Nanobody variants against an Oscillospiraceae phosphoribosyltransferase domain-containing protein

The target was a phosphoribosyltransferase domain-containing protein from Oscillospiraceae: MMHPEWSFLADLFFPPCCPFCGKVIRHGEETCPSCADLQPKLMKKALPLKNGGAPFCYAIYVYQGRVRDAILRMKFADEPSVAPFFGRKLAQQLPTEVQPDVVTAVPMSRLHKRKRGYNQSERIARAAAAELGLPYRTLLYKAKKNRTQHRLSAVERFRNVQGVFAAKPAAKQKRILLIDDIATTGATLAECTRVLLREGAQSVLCAAVALAPEPDR

The starting nanobody, numbered sequentially along its chain, was: QVQLVESGGGLVQAGDSLTLSCAASGRTDTLKSMGWFRQHPGKEREFVASINRLTGKIYYADSVKGRFTISRDDVKNMVYLQMNSLKPEDTAVYYCAARLSGRESDDPSKYDYWGQGTQVTVSS

Structure prediction before any mutation:
Amino acid sequence: MMHPEWSFLADLFFPPCCPFCGKVIRHGEETCPSCADLQPKLMKKALPLKNGGAPFCYAIYVYQGRVRDAILRMKFADEPSVAPFFGRKLAQQLPTEVQPDVVTAVPMSRLHKRKRGYNQSERIARAAAAELGLPYRTLLYKAKKNRTQHRLSAVERFRNVQGVFAAKPAAKQKRILLIDDIATTGATLAECTRVLLREGAQSVLCAAVALAPEPDR
Amino acid sequence: QVQLVESGGGLVQAGDSLTLSCAASGRTDTLKSMGWFRQHPGKEREFVASINRLTGKIYYADSVKGRFTISRDDVKNMVYLQMNSLKPEDTAVYYCAARLSGRESDDPSKYDYWGQGTQVTVSS
């Protein structure tokens, strides 16, 4: 039985693979049967923003086990289906009372030494935007460090996101959904949020595919 | 888990109006779009209308534009189909459907949840 929408030849060269374990799967399936138990669950993490009522970041997985392995494989450009899968799952889990105008991504998050690699957060965000029926726009970029000459202190090295990001004017008066792959302390998301709000964004809501496990459990 | 329940079907005369309702229950906060399909006797289900719950963007099939209006009440988790100027050709089983995606689609296979359907019969 040959299906006209997808060809036998395409499957021979680019077979669909499970985003969690890499096993070949049937066309139309999202995961292999053994990874089907990895269901997303909506979670919230408080962001380190001032004013005491800090906004939160949504997430759908804990960064461990097969989820961690999938995120690591996503960083190698030979697994083209992983970022779109995570983007779709994140979009499907977001509550509908969140009504953003535009989706954007954290630029080059935490991986400054991946100078020639792809921005996986952008790939996730583009897929999430498509799944939500919303536009994707690049609203953030990394600013050059040449406006200060001081060396990073131990505190700044730990936080290392201060002064790194700038927002584009297109952020003005937008309700923004900001996406990253992993939220650890939330420092990157918080700084990007401040920069977008300073540029005049109406609101910023953050989401990530995975949260780092909480240490006090 | 989402459940969709249609109501408001019945027998009407050509030219009449009728409003269908769809009540959603369960994990409704994840539904990104909702809409209506219909199935004429002996035919495949066909798209009628949909609404993206995030953007409010509405889509209609050409055969119903100007006569049907989709609307919603997000507090009650309801979607409505106001059908005006009904014709005998509108006779069908009407189904409520929902997606976890906000992307527009007239393809029934793209919809994640379905109601049981409500009969609308328009006599001449």
């Amino acid at each position: 039985m040959m299906h006209p929408e997808w060809s036998f030849l395409a499957d021979l060269f680019f077979p669909p693979c499970c985003p969690f374990c890499g096993k070949v799967i049937r066309h139309g399936e999202e995961t292999c049967p053994s990874c089907a138990d990895l269901q997303p669950k909506l979670m919230k993490k408080a962001l380190p923003l001032k004013n005491g009522g800090a906004p939160f970041c949504y997430a759908i997985y804990v960064y461990q086990g097969r989820v961690r392995d999938a995120i690591l494989r996503m960083k190698f450009a030979d697994e083209p289906s992983v970022a779109p899968f995570f983007g779709r799952k994140l979009a499907q889990q977001l509550p509908t009372e969140v009504q953003p105008d535009v989706v954007t991504a954290v630029p080059m998050s935490r991986l400054h030494k991946r100078k020639r690699g792809y921005n996986q957060s952008e790939r996730i965000a583009r897929a999430a935007a498509a799944e939500l029926g919303l536009p994707y726009r690049t609203l953030l970029y990394k600013a050059k460090k040449n406006r200060t000459q001081h060396r990073l202190s131990a505190v700044e090295r730990f936080r290392n996101v201060q002064g790194v990001f700038a927002a584009k004017p297109a952020a003005k008066q937008k309700r923004i959904l900001l996406i990253d792959d992993i939220a650890t302390t939330g420092a990157t998301l918080a700084e990007c949020t401040r920069v977008l709000l300073r540029e005049g964004a109406q609101s910023v809501l953050c989401a990530a595919v995975a949260l780092a496990p909480e240490p006090d459990r | 888990q989402v459940q969709l329940v249609e109501s408001g079907g019945g027998l009407v005369q050509a030219g009449d109006s009728l409003t269908l309702s769809c009540a959603a229950s369960g994990r409704t906060d994840t539904l990104k779009s909702m809409g209506w399909f219909r199935q004429h006797p002996g035919k495949e289900r066909e798209f009628v209308a949909s609404i993206n719950r995030l953007t409010g963007k509405i889509y209609y099939a050409d055969s119903v534009k100007g006569r049907f209006t989709i609307s919603r009440d997000d507090v009650k988790n309801m979607v409505y189909l106001q059908m005006n100027s009904l014709k005998p050709e509108d006779t069908a089983v009407y189904y409520c459907a929902a997606r976890l995606s906000g992307r527009e689609s007239d393809d029934p296979s793209k919809y994640d949840y379905w109601g049981q359907g409500t009969q609308v019969t328009v006599s001449s």

All structures and all gains or losses in binding were computed predictions, and none was checked by experiment.

The first variant swapped D to A at position 29, in the binder's CDR1, where D29 formed backbone hydrogen bonds with target loop residue T96. Predicted affinity fell, and the starting design remained the parent for the next swap. A29 kept the same bonds, so the contacts did not explain the loss. The aspartate may have helped to shape CDR1.

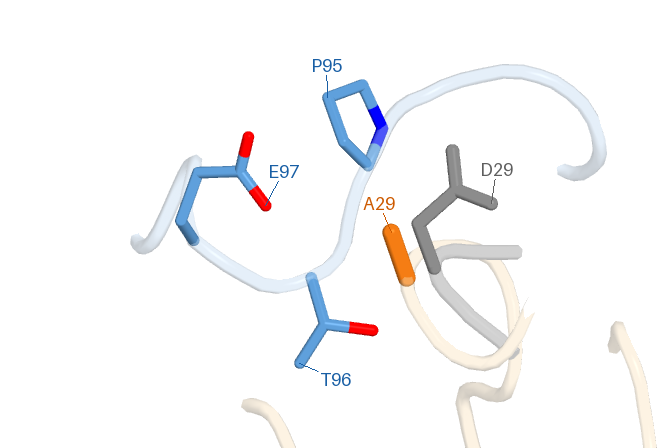
D to A at position 29 near target P95, T96 and E97, with the old side chain gray, the new one orange and target residues blue. These views use one predicted model apiece and draw its polar contacts as dashes; only those that persist from model to model count as bonds in the text.

In CDR2, the next swap was L to I at position 54, where the leucine lay against target T96 and L132. This was predicted to stabilize the complex, and the variant became the parent. I54 still touched T96 but met target Q99 and L134 in place of L132. Isoleucine branches closer to the backbone, which probably suited this partly hydrophobic patch better.

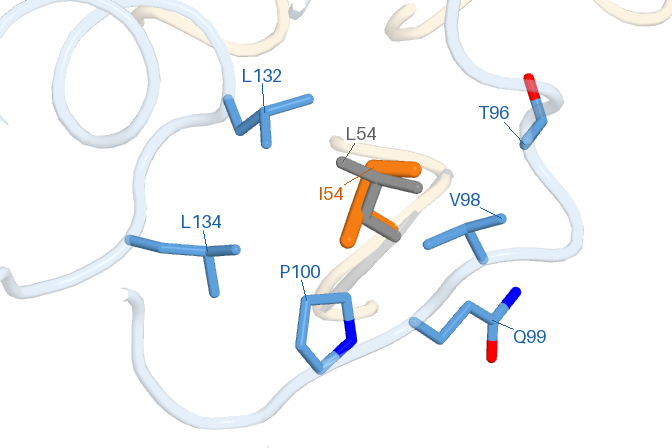
L to I at position 54, among target T96, Q99, L132 and L134.

One variant combined T to K at position 30, in CDR1, with G to N at position 102, in CDR3. T30 only grazed target Q92, Q93 and T96, while G102 hydrogen-bonded, backbone to backbone, with target helix residue E131. By the model, the variant was far less likely to bind, and it was dropped. It could not be placed reliably on the target. Asparagine may have crowded the close approach of the backbones, but neither swap was tested alone.

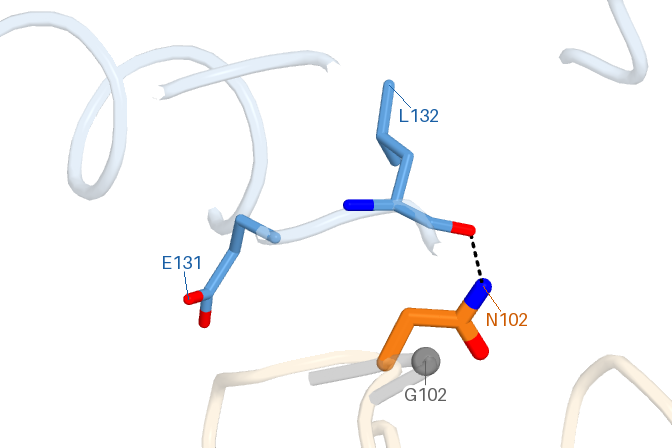
G to N at position 102, beside target E131 and L132.

Farther along CDR3 came K to R at position 110, a residue with no lasting contact with the target. Predicted affinity was essentially unchanged, and the parent kept its lysine. The arginine found no steady partner either, as might be expected of a charge-preserving swap away from the interface.

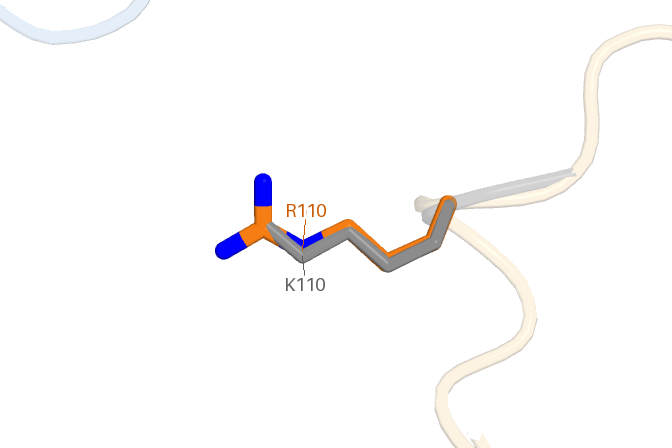
K to R at position 110, with no target residue near enough to be drawn.

The swap of I to N at position 54 replaced the side chain resting on target T96, Q99 and L134. It was predicted to destabilize the complex severely, so I54 stayed. No dependable bound arrangement emerged. Asparagine is similar in size to leucine and isoleucine but polar, which suggested that this site needed a hydrophobic side chain.

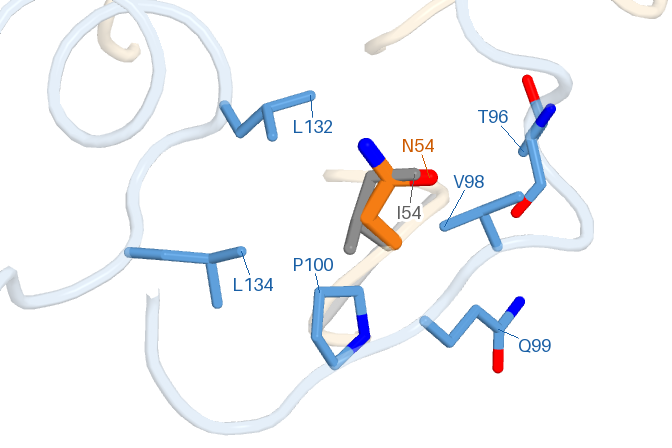
I to N at position 54, overlaid on the parent's pose near target T96, Q99 and L134.

Back in CDR3, a variant carried S to R at position 101. The serine sat against target E131 and hydrogen-bonded to its backbone. Predicted affinity fell steeply, and the parent was retained. The model gave no trustworthy placement for this variant. Although arginine can pair with glutamate, it was probably too bulky for this spot.

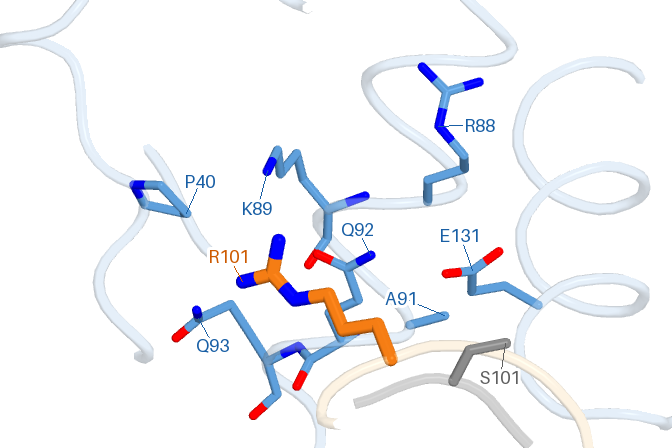
S to R at position 101, overlaid on the parent's pose near target R88, K89, Q92 and E131.

Next was K to R at position 32, in CDR1. The lysine donated hydrogen bonds to the backbone of target A91, Q92 and L94 and leaned on target L132. The variant was much less likely to bind, by the model, and was set aside. Its position on the target was uncertain. Lysine's compact ammonium group appeared to fit the carbonyls exposed where a target helix gave way to a loop, a geometry that arginine's broad, flat end probably could not match despite its equal charge.

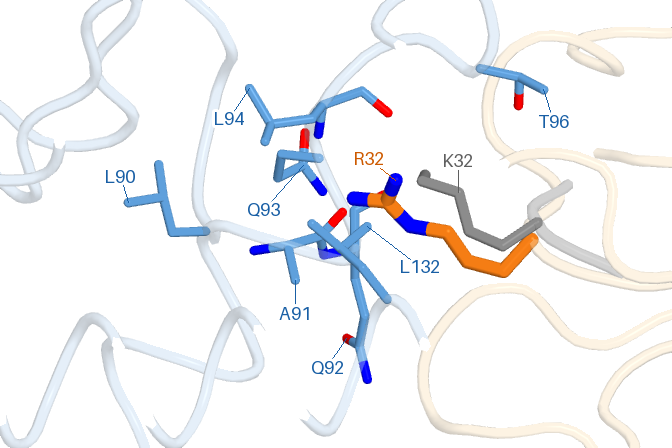
K to R at position 32, overlaid on the parent's pose with target A91, Q92, L94 and L132.

Two CDR3 swaps were then made together, L to R at position 100 and R to A at position 103. In the parent, L100 touched target Q92, while R103 lay against target A130 and formed both a salt bridge and a backbone hydrogen bond with target E131. Predicted affinity rose, and both swaps were carried forward. R100 still touched Q92, and A103 kept the backbone bond while giving up the salt bridge and the A130 contact. Elsewhere, binder I54 traded target T96 for L132. Arginine may have suited the polar surface at Q92, or alanine may have let CDR3 settle more easily, but the gain could not be assigned to either.

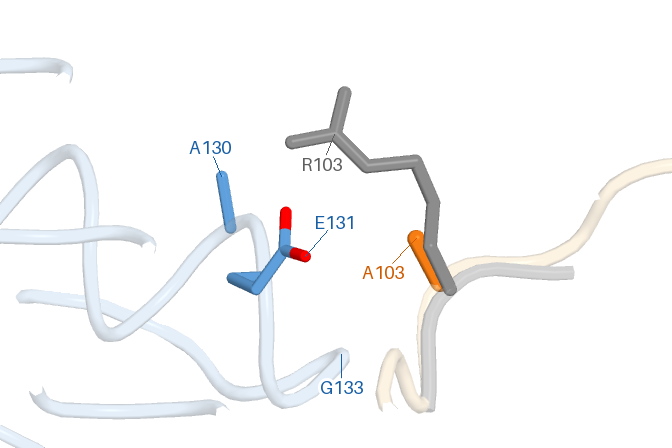
R to A at position 103, beside target A130, E131 and G133.

On this new parent, K to S at position 32 shortened the side chain that reached the backbone of target A91, Q92 and L94 and touched L132. A large destabilization of the complex was predicted, and K32 was kept. The model settled on no clear binding mode. Serine presumably could not reach the carbonyls. Taken with the arginine result, this pointed to a need for lysine's particular length and tip.

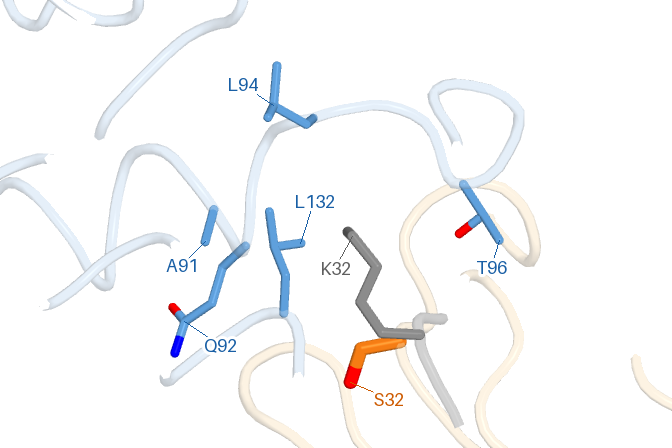
K to S at position 32, overlaid on the parent's pose with target A91, Q92, L94 and L132.

Another variant swapped G to P at position 102, where the glycine backbone bonded to that of target E131. The model rated it less likely to bind, and it was not adopted. Proline, which has no backbone amide hydrogen, lost that bond and instead pressed against target Q92, E131 and L132, and the nanobody shifted. Binder I54 gained contact with target L94 and a backbone bond with Q99, and binder K57 bonded to the backbone of target G133. However, binder D29 and L31 lost their hydrogen bonds to target T96. The new contacts apparently did not make up for those given up.

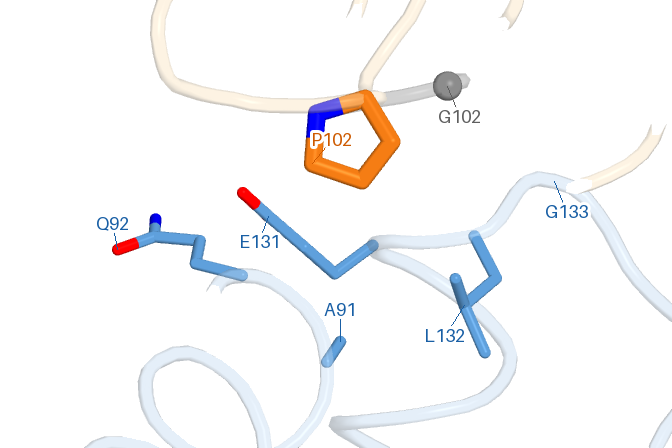
G to P at position 102, among target Q92, E131, L132 and G133.

R to Y at position 100 was then paired with G to H at position 102, altering the residues that touched target Q92 and bonded to the target E131 backbone, respectively. Predicted affinity dropped sharply, and neither swap was kept. No reliable complex was obtained. A ring at position 102 could plausibly have forced the backbones apart, though the tyrosine may also have contributed.

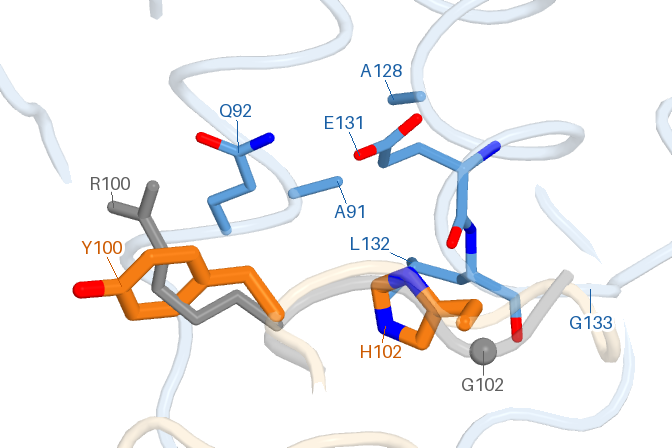
R to Y at position 100 and G to H at position 102, overlaid on the parent's pose near target Q92, E131 and L132.

The single swap of G to A at position 102 added a methyl group to the residue bonded to the target E131 backbone. It was predicted to destabilize the complex greatly, so the glycine remained. A102 kept the bond and touched target L132, while binder I54 moved off L132 and back onto target T96. These modest changes did not explain so large a loss. Since every variant that replaced G102 fared worse, the loop may have needed a backbone shape or a tight fit that only glycine readily allowed.

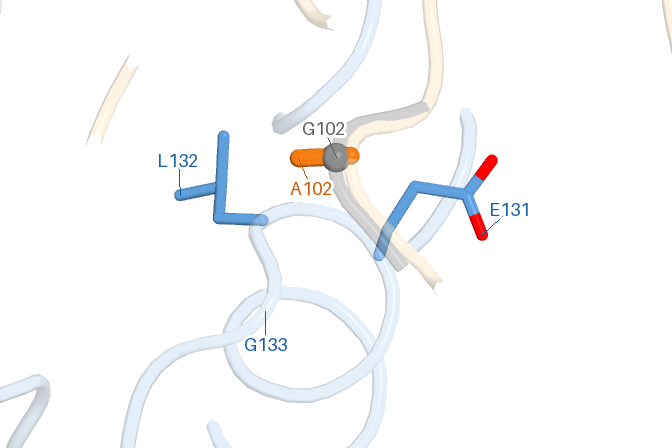
G to A at position 102, beside target E131, L132 and G133.

With R to E at position 100, the side chain lying on target Q92 had its charge reversed. Predicted affinity fell, and the parent kept R100. The glutamate touched Q92 as well, so the contacts offered no clear cause. A negative charge may have been unfavorable on a loop that ran alongside the acidic target E131.

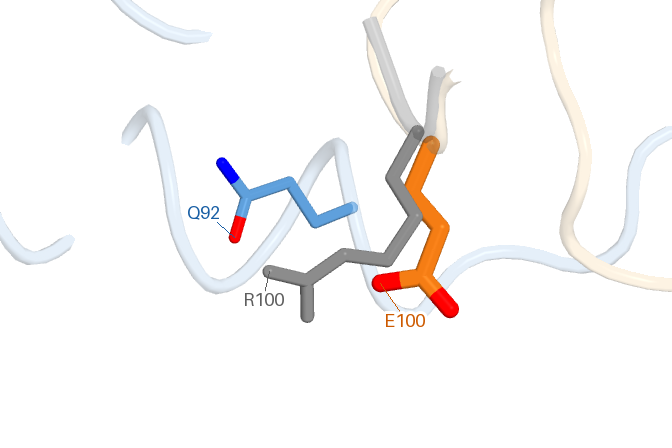
R to E at position 100, against target Q92.

At the neighboring site, S to G at position 101 removed the side chain that touched target E131 and hydrogen-bonded to its backbone. This variant was more likely to bind, by the model, and replaced the parent. G101 only brushed target Q92 and E131, but binder R99 gained a salt bridge with E131, and binder K32 came to rest against target L94. Less bulk and more flexibility probably let CDR3 seat better, which also fitted the large loss with arginine here.

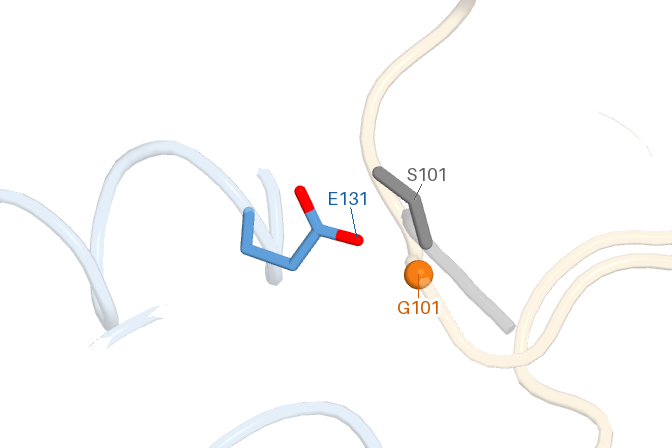
S to G at position 101, beside target E131.

That variant was the best design overall, with a predicted affinity far above that of the start. It carried L to I at position 54, L to R at position 100, S to G at position 101 and R to A at position 103, and its interface was modelled with confidence.

Its sequence was: QVQLVESGGGLVQAGDSLTLSCAASGRTDTLKSMGWFRQHPGKEREFVASINRITGKIYYADSVKGRFTISRDDVKNMVYLQMNSLKPEDTAVYYCAARRGGAESDDPSKYDYWGQGTQVTVSS

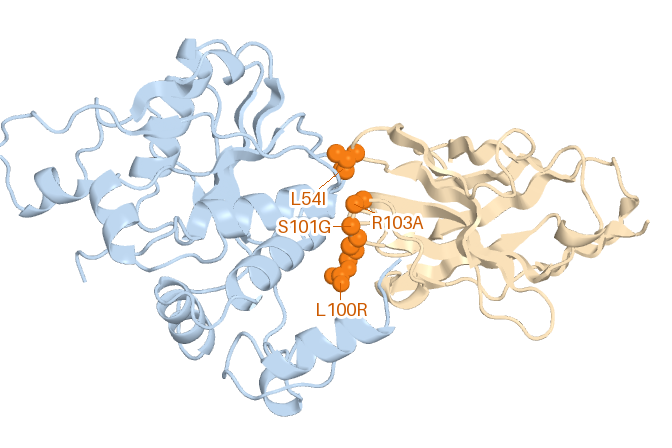
The whole final complex, with the target pale blue, the binder pale orange and the side chains that differ from the start as orange spheres.

Overall, the predictions favored a binder that engaged the target's exposed backbone where helices met loops, from A91 to Q99 and around E131 and L132. In CDR1, they favored lysine at position 32, reaching the carbonyls of target A91, Q92 and L94, and aspartate over alanine at position 29, which joined binder L31 in hydrogen bonding to target T96. In CDR2, they favored a branched hydrophobic side chain at position 54, with isoleucine the best of those tried against target T96, Q99 and L134. Binder N52 bonded to the target L132 backbone and binder R53 met target T96 and Q99, although neither was varied.

In CDR3, the predictions favored small residues alongside target E131: glycine at positions 101 and 102, backbone hydrogen bonds from positions 102 and 103, and a salt bridge supplied by binder R99. Arginine at position 100 was preferred to glutamate despite lying near target K89 in the final model, while alanine at position 103 was supported only in combination with that arginine. The swaps to avoid, by the model, were a bulkier or shorter replacement for K32, a polar residue such as asparagine at position 54, an acid at position 100, a large side chain at position 101 and any side chain at position 102.